# Editing a minibinder against a bacterial MerR family DNA-binding protein

Target sequence: MPQLLTIGEVAARTGLAASALRYYERERLLPRAGRKGGKRVWSEDVLDRLALIDVAKAAGFTVAEIQTLLAGFARKAPPGRRWRTLAERKLVELDARLHEVERMKRVLETVTRCECPTLEECSRAIRGANGPRP

Starting binder: MSLEEKAFKTFQKIKETNKNIKNPSKEMDSLIKKIEKKAKELVKGKDPKKIAKQIHRLVIDYIDAAADLGKNGEDAIDLADDLLLLLLEIEQ

A model of the two together, with the target as the first chain:
Amino acid sequence: MPQLLTIGEVAARTGLAASALRYYERERLLPRAGRKGGKRVWSEDVLDRLALIDVAKAAGFTVAEIQTLLAGFARKAPPGRRWRTLAERKLVELDARLHEVERMKRVLETVTRCECPTLEECSRAIRGANGPRP
Amino acid sequence: MSLEEKAFKTFQKIKETNKNIKNPSKEMDSLIKKIEKKAKELVKGKDPKKIAKQIHRLVIDYIDAAADLGKNGEDAIDLADDLLLLLLEIEQ
Repeated sequence: MPQLLTIGEVAARTGLAASALRYYERERLLPRAGRKGGKRVWSEDVLDRLALIDVAKAAGFTVAEIQTLLAGFARKAPPGRRWRTLAERKLVELDARLHEVERMKRVLETVTRCECPTLEECSRAIRGANGPRP
Repeated sequence: MSLEEKAFKTFQKIKETNKNIKNPSKEMDSLIKKIEKKAKELVKGKDPKKIAKQIHRLVIDYIDAAADLGKNGEDAIDLADDLLLLLLEIEQ
């Protein structure tokens, strides 16, 4: 028999608040909970789903994108083209953010070395370090 | 054609495909009616981001229901995937 976890047990195992779990259910990030003794219950595989949601949030996927990624997942339907499309879009976004962070790092490195006697000279050094976009 | 109009046309294809499914679930038919009401509101242009989010949730429920039909639901799911991607663009 599949093991059922109450919302409290899921919260304890994941560190998520019960309110966050209810929000995820409302937003279709979690499947509709069953009921046992009046309490929300999910099968144990909900823990794998929550781990996937956590990774997607860390990668910068929005709730709407996560909803799209997870559609049909409980039925083990192949995610098809939508997973590839969203992953490719996210990789482009992440590459752009990486380049921007790298550029900002170069500017700060220049600033930490600057012994410029005037604001004008410091400004010129910063513009040189903040080179053209690739 | 606007993103909202593209979404409406894609929904019309889903509606037609749903009519051609042999023995669709009652849930699928109910969801088509709910989505149609919202899709008409979407093309009217009032608060498109909010309406797109509402349709998005309904389309997810539709995909889950269609997946229960296995091979018989695949065409509807393919079109629903197209609709989800359009709705994401509207929601930004």

All structures and outcomes here are computed predictions, not laboratory measurements.

## Step 1: I63L, D81E, L85W

The binder's Ile63 rests on target Ala71, its Asp81 forms a salt bridge with Arg82, and its Leu85 lies against Thr85 and Leu86. Do these edits make the predicted association less stable?

Result: Yes, it becomes less stable. No reliable pose emerges, so the cause is unclear. The starting design remains the running best.

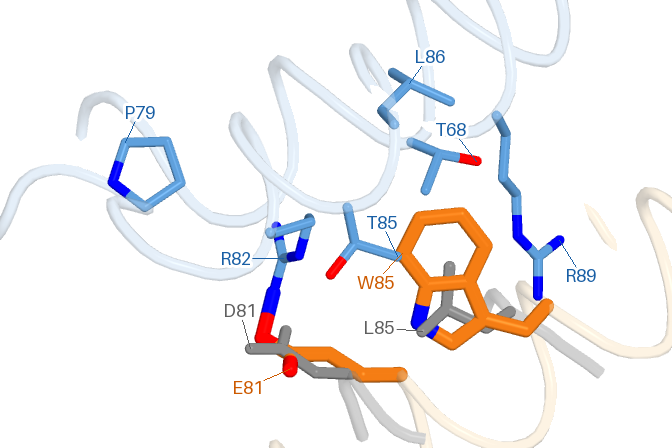
L85W and D81E near target Arg82, Thr85 and Leu86, with old side chains gray, new ones orange and target residues blue. Throughout, dashed lines are the polar contacts of just the one model drawn; some don't hold up in repeat predictions, and the text doesn't count them.

## Step 2: R57K

Binder Arg57 pairs with target Glu27 but sits near the like-charged Arg26. Tighter or looser predicted binding after R57K?

Result: Neither, really. Lysine keeps the salt bridge and leans on target Glu27 and Arg28, so either positive side chain seems to serve. The edit is not kept.

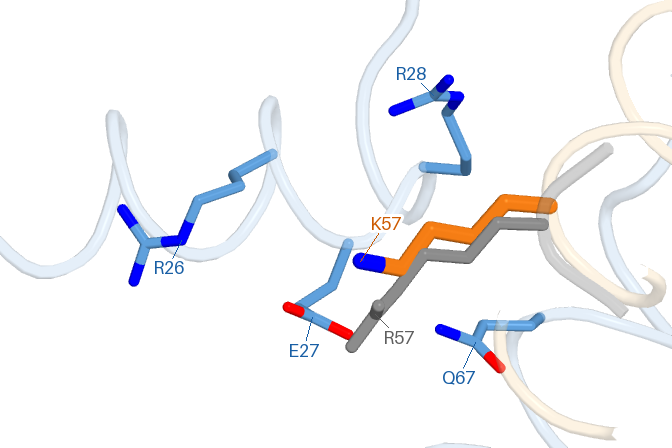
R57K beside target Arg26, Glu27 and Arg28.

## Step 3: H56L, D81Q, E91W

Binder His56 touches target Ala64 and hydrogen-bonds to Thr68. The binder's Asp81 pairs with Arg82, while its Glu91 only grazes Ala64. Better predicted binder, worse, or equivalent?

Result: Much worse. Losing the hydrogen bond and salt bridge could matter, but without a dependable pose, no single edit can be blamed.

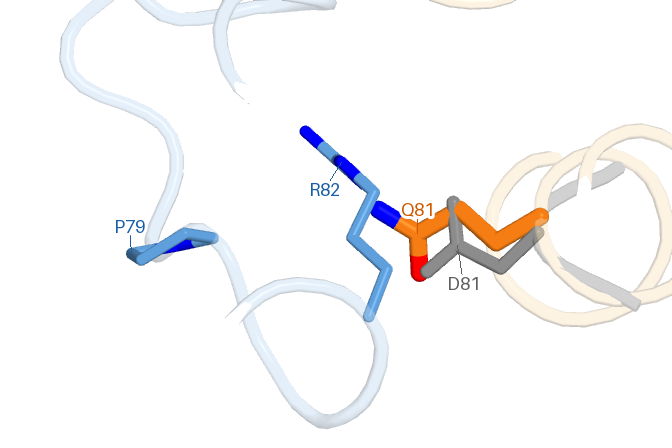
D81Q, laid onto the earlier pose, near target Pro79 and Arg82.

## Step 4: I60Y, I63T, E89R

Binder Ile60 nestles among target Arg28, Gln67 and Ala71, and binder Ile63 shares Ala71. The binder's Glu89 pairs with the target's Arg89. Is modelled binding tightened or loosened?

Result: Loosened, by the look of it. The binder's placement becomes uncertain. Setting arginine opposite arginine is one possible cause, though the other edits may contribute.

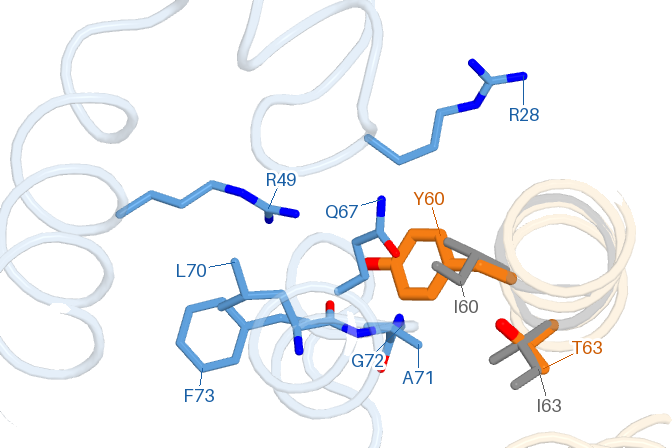
I60Y and I63T, overlaid on the earlier pose, near target Arg28, Gln67 and Ala71.

## Step 5: I51T, H56F, R57K

Binder Ile51 has no lasting target contact, whereas His56 meets the target's Ala64 and Thr68, and Arg57 its Glu27. Is predicted binding preserved, improved or reduced?

Result: Preserved. Binder Phe56 trades the hydrogen bond for packing against target Gln67, and Lys57 makes a backbone hydrogen bond with target Arg28. These gains may offset packing lost by binder Ile60 and Leu88. The running best stands.

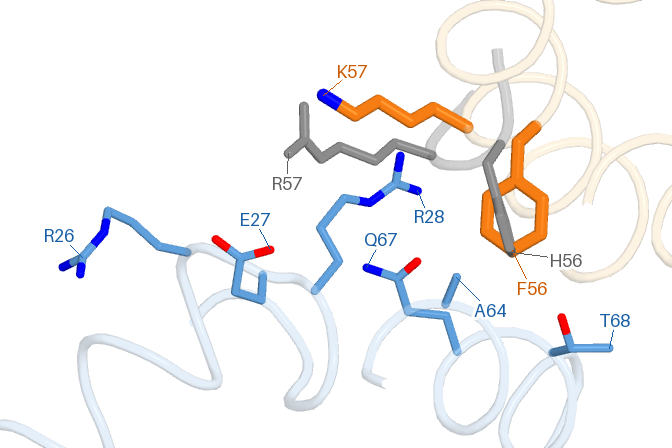
H56F and R57K near target Arg28, Ala64, Gln67 and Thr68.

## Step 6: H56I, I63V, L88F

Binder His56 contacts target Ala64 and Thr68, and binder Ile63 contacts Ala71. The binder's Leu88 fits among target Ala64, Glu65, Thr68 and Leu86. Do the edits improve predicted binding, or are they a liability?

Result: Together, a liability. No convincing pose is found, leaving their separate effects unknown.

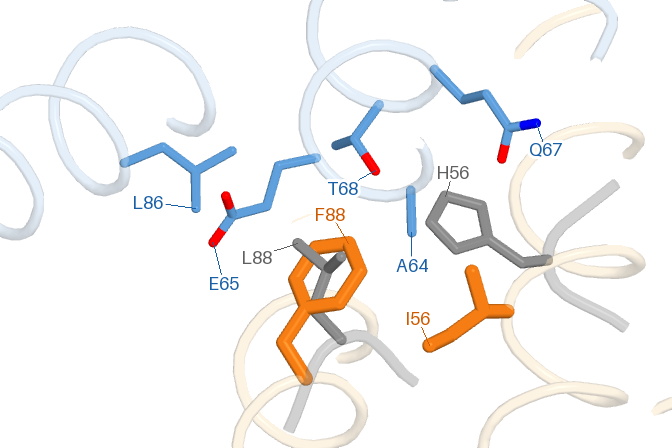
L88F and H56I around target Ala64, Glu65, Thr68 and Leu86.

## Step 7: I63V

Binder Ile63 lies against target Ala71. Does valine, one carbon smaller, make the predicted association less stable?

Result: No, it becomes far more stable, and this is the new running best. Valine touches the same alanine, so the contacts do not explain the gain; perhaps it lets the helices sit more comfortably together. The setback in step 6 now points toward H56I, L88F or the combination.

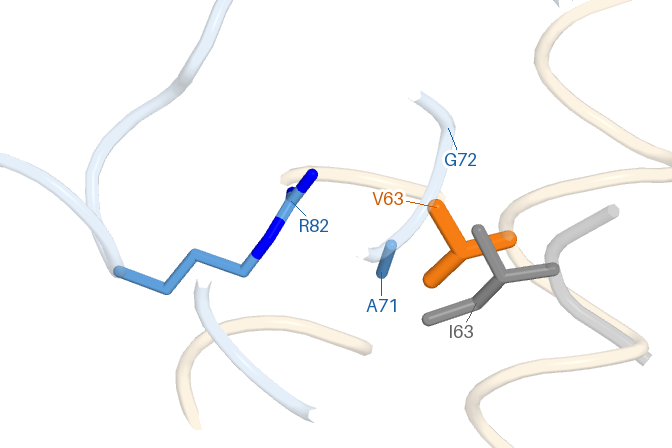
I63V beside target Ala71 and Gly72.

## Step 8: R57Q, D78R, E91I

Binder Arg57 now pairs with target Glu27 and rests on Arg28. The binder's Asp78 makes a backbone hydrogen bond with target Arg81, and its Glu91 brushes Ala64. Tighter or looser predicted binding?

Result: Tighter, and all three edits carry forward. Binder Gln57 hydrogen-bonds to target Arg28 and Gln67, while the other new residues make no persistent contact. A neutral polar group may suit the neighborhood of Arg28, although its effect is not isolated.

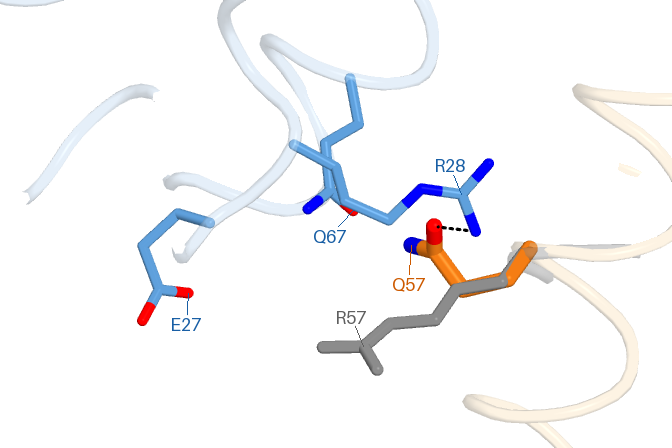
R57Q among target Glu27, Arg28 and Gln67.

## Step 9: D61S, R78D, D81F

Binder Asp61 forms a salt bridge with target Arg28, and binder Arg78 holds nothing steadily. The binder's Asp81 pairs with target Arg82 and hydrogen-bonds to the backbone of target Arg81. Better predicted binder, worse, or equivalent?

Result: Better, making this the running best. Binder Phe81 spreads across target Thr68, Arg82 and Thr85, and the restored Asp78 pairs with target Arg81. Binder Ser61 hydrogen-bonds to Arg28, whose salt bridge passes to binder Asp64. Broader packing with charge pairs relocated plausibly helps, but the edits share the credit.

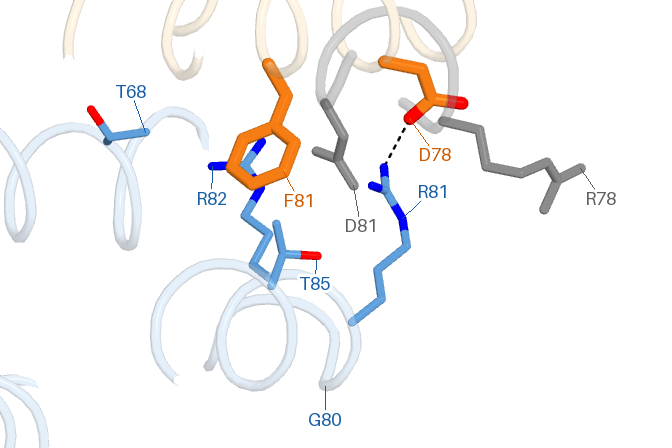
D81F and R78D near target Thr68, Arg81, Arg82 and Thr85.

## Step 10: Q57V, F81L, E89D

Binder Gln57 hydrogen-bonds with target Arg28 and Gln67. The binder's Phe81 covers Thr68, Arg82 and Thr85, and its Glu89 pairs with target Arg89. Is modelled binding tightened or loosened?

Result: Greatly loosened, it appears. Binder Asp89 keeps the salt bridge, but Val57 hardly reaches Arg28 and Leu81 retains only Arg82. The shorter side chains probably leave too much uncovered.

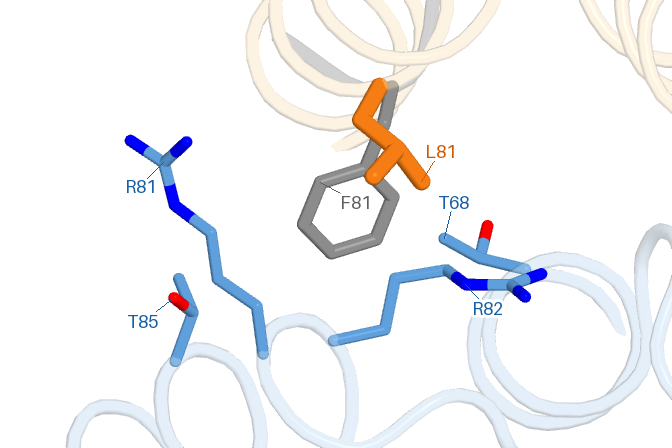
F81L facing target Thr68, Arg82 and Thr85.

## Step 11: V63S, A67K, F81A

Binder Val63 and Ala67 sit against target Ala71 and Gly72 respectively, while binder Phe81 spans Thr68, Arg82 and Thr85. Is predicted binding preserved, improved or reduced?

Result: Sharply reduced. Binder Ser63 scarcely meets Ala71, Ala81 touches only Arg82, and Lys67 reaches target Ala74 but approaches the positive Arg49. Thinner packing and repulsion may both contribute.

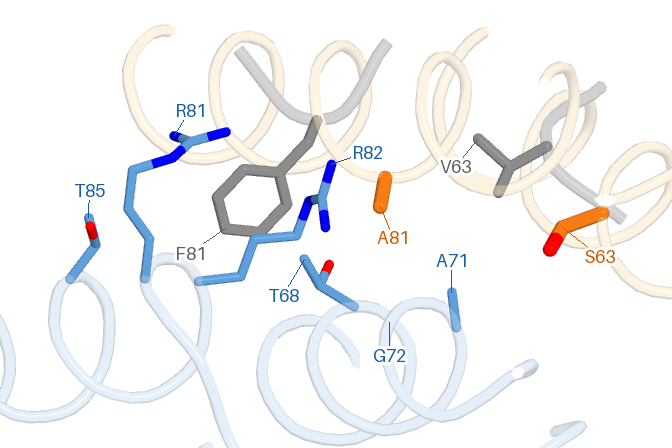
F81A and V63S near target Thr68, Ala71, Arg82 and Thr85.

## Step 12: I60M, I77K, F81L

Binder Ile60 contacts target Arg28 and Gln67. The binder's Ile77 skims Arg82, which its Phe81 covers along with both threonines. Do these edits improve predicted binding, or are they a liability?

Result: A serious liability. The pose shifts: binder Met60, Lys77 and Leu81 all reach toward target Ala71, while binder Val63 loses it and Asp64 releases Gly72. The new contacts apparently cannot replace the old arrangement.

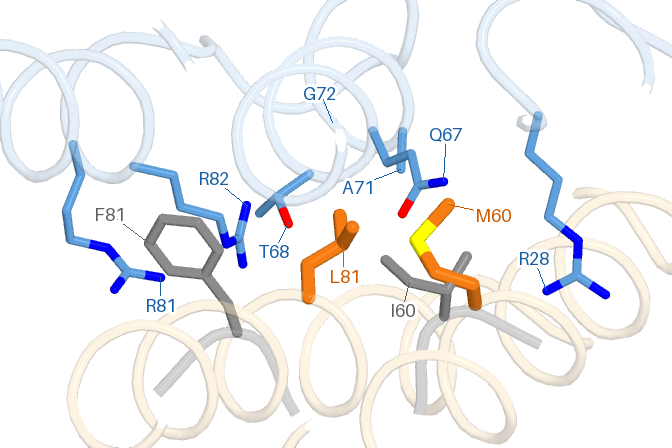
F81L and I60M around target Arg28, Gln67, Ala71 and Arg82.

## Step 13: F81N

Here only binder Phe81 changes, the ring lying across target Thr68, Arg82 and Thr85. Does asparagine make the predicted association less stable?

Result: Yes, far less stable. Asparagine hydrogen-bonds to Arg82 but leaves both threonines, and binder Asp78 loses its salt bridge. This suggests that the ring's broad surface matters, consistent with the leucine and alanine variants.

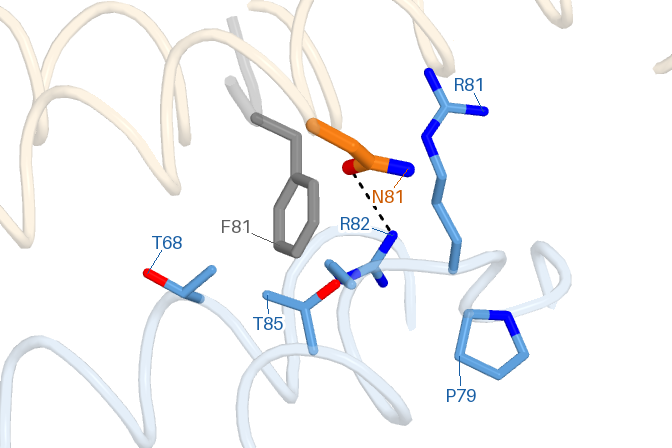
F81N opposite target Thr68, Arg82 and Thr85.

## Step 14: K22Y

Binder Lys22 occupies a loop with no sustained target contact. Tighter or looser predicted binding after K22Y?

Result: Neither. Tyrosine also stays clear of the target, presumably explaining the indifference. The running best is unchanged.

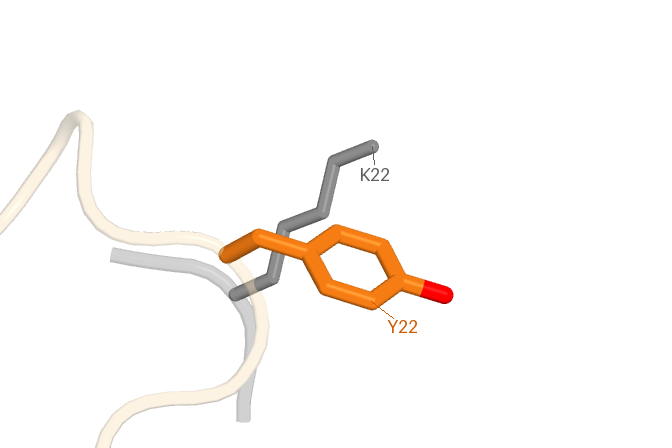
K22Y, with no target residue close enough to draw.

## Step 15: L85K

Binder Leu85 lies against target Thr85 and Arg89, with a backbone hydrogen bond to the latter. Better predicted binder with lysine, worse, or equivalent?

Result: Much worse. Lysine keeps only Thr85, and the salt bridges of binder Glu89 and Asp64 disappear. A positive charge probably fits poorly beside the target's Arg89.

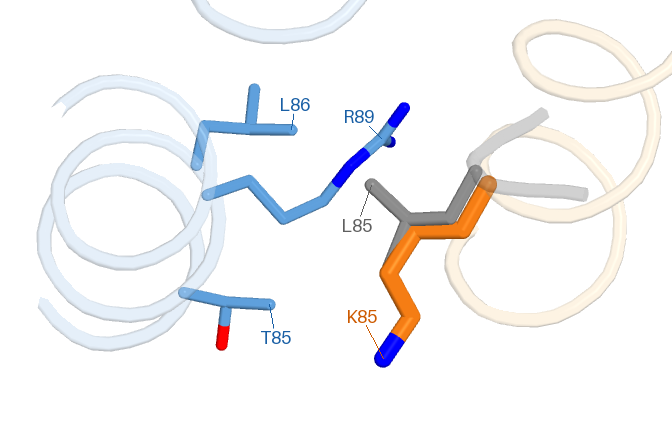
L85K near target Thr85, Leu86 and Arg89.

## Step 16: Q57H, D64F, L84K

Binder Gln57 bonds with target Arg28 and Gln67. The binder's Asp64 links Arg28 with the Gly72 backbone, and its Leu84 rests on Thr68. Is modelled binding tightened or loosened?

Result: Considerably loosened, with no trustworthy pose. Phenylalanine cannot reproduce aspartate's polar bonds, and lysine brings charge to a packing site, but neither explanation is tested alone.

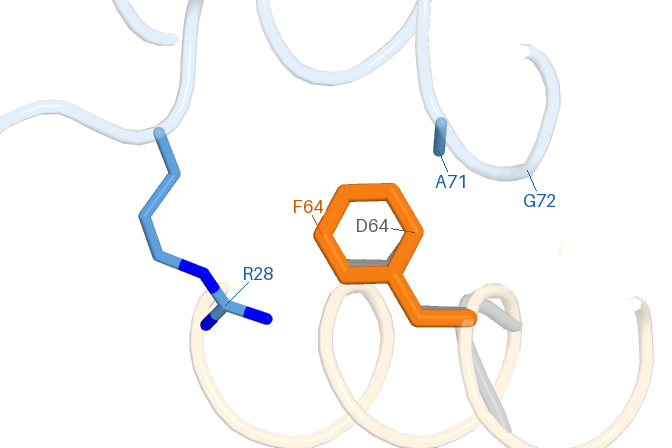
D64F, placed on the earlier pose, near target Arg28, Ala71 and Gly72.

## Step 17: H56V, V63M, L85W

Binder His56 meets target Ala64 and Thr68, binder Val63 meets Ala71, and binder Leu85 meets Thr85 and Arg89. Is predicted binding preserved, improved or reduced?

Result: Heavily reduced, and the binder finds no settled position. Methionine and tryptophan may crowd the interface, as the related edits in step 1 might have.

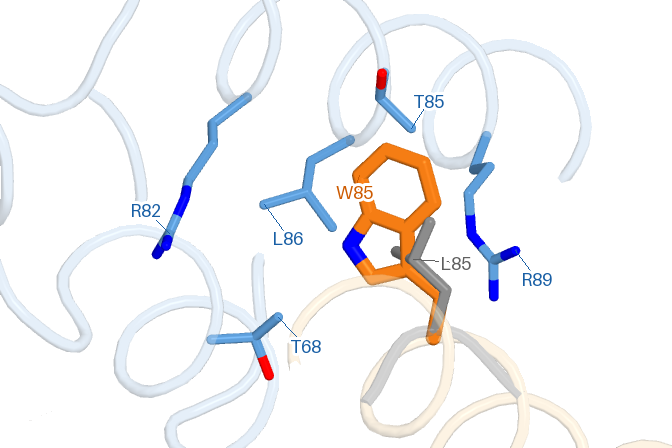
L85W, superimposed on the earlier pose, near target Thr85, Leu86 and Arg89.

## Step 18: H56F, V63I, F81A

Binder His56 hydrogen-bonds to target Thr68, binder Val63 touches Ala71, and binder Phe81 covers Thr68, Arg82 and Thr85. Do the edits improve predicted binding, or are they a liability?

Result: A major liability. Binder Phe56 contacts Ala64 and Gln67, Ile63 still touches Ala71, and Ala81 keeps only Arg82. Steps 7 and 13 make the return to isoleucine and the loss of the Phe81 ring the likelier causes.

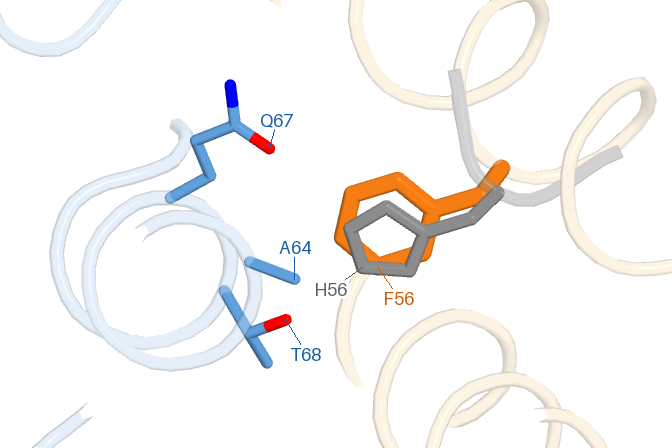
H56F beside target Ala64, Gln67 and Thr68.

## Step 19: H56Y, D64L, D78E

Binder His56 engages target Ala64 and Thr68, while the binder's Asp64 holds Arg28 and Gly72, and its Asp78 pairs with Arg81. Do these edits make the predicted association less stable?

Result: Yes, much less stable, and no pose is credible. As in step 16, binder Asp64 turns nonpolar, a suggestive pattern that companion edits leave unproven.

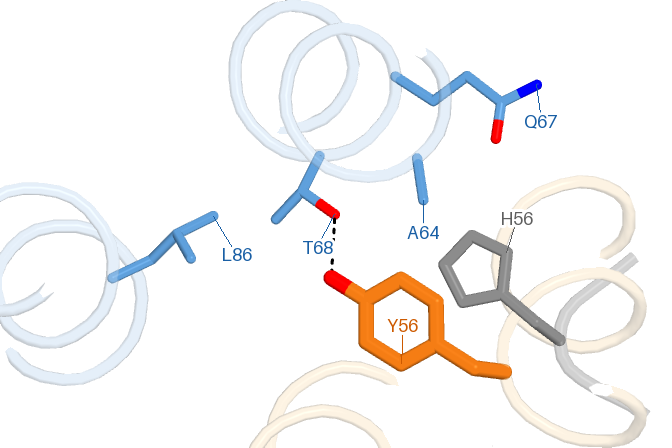
H56Y, set onto the earlier pose, near target Ala64, Gln67 and Thr68.

## The final design and what the target wants

The overall best comes from step 9 and carries R57Q, D61S, I63V, D81F and E91I. It is predicted to bind far better than the start, with a confidently modelled interface.

Final binder: MSLEEKAFKTFQKIKETNKNIKNPSKEMDSLIKKIEKKAKELVKGKDPKKIAKQIHQLVISYVDAAADLGKNGEDAIDLAFDLLLLLLEIIQ

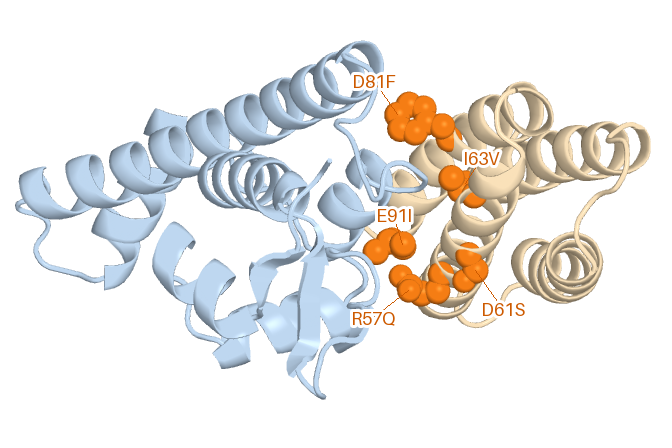
The final complex, with the target pale blue, the binder pale orange and side chains that differ from the start as orange spheres.

The predictions favor close packing from the binder's third and fourth helices, bordered by polar partners for the target's arginines. Single edits give the firmest lessons: compact valine at binder position 63 against target Ala71, an aromatic ring at 81 across Thr68, Arg82 and Thr85, and leucine rather than lysine at 85. The binder's Ile60, Ala67, Leu84 and Leu88 complete the packing.

With less certainty, the predictions favor acidic binder residues at 64, 78 and 89, facing target Arg28, Arg81 and Arg89 respectively. Neutral hydrogen bonders at 57 and 61 appear to suit Arg28, and binder His56 supplies a bond to Thr68, though phenylalanine there is tolerated in one combination.

They disfavor enlarging binder position 63 or making it polar, shrinking Phe81, making position 64 nonpolar, and placing positive charge at 67, 85 or 89 near the target's arginines. Several of these cautions rest on combined edits, and all await experiment.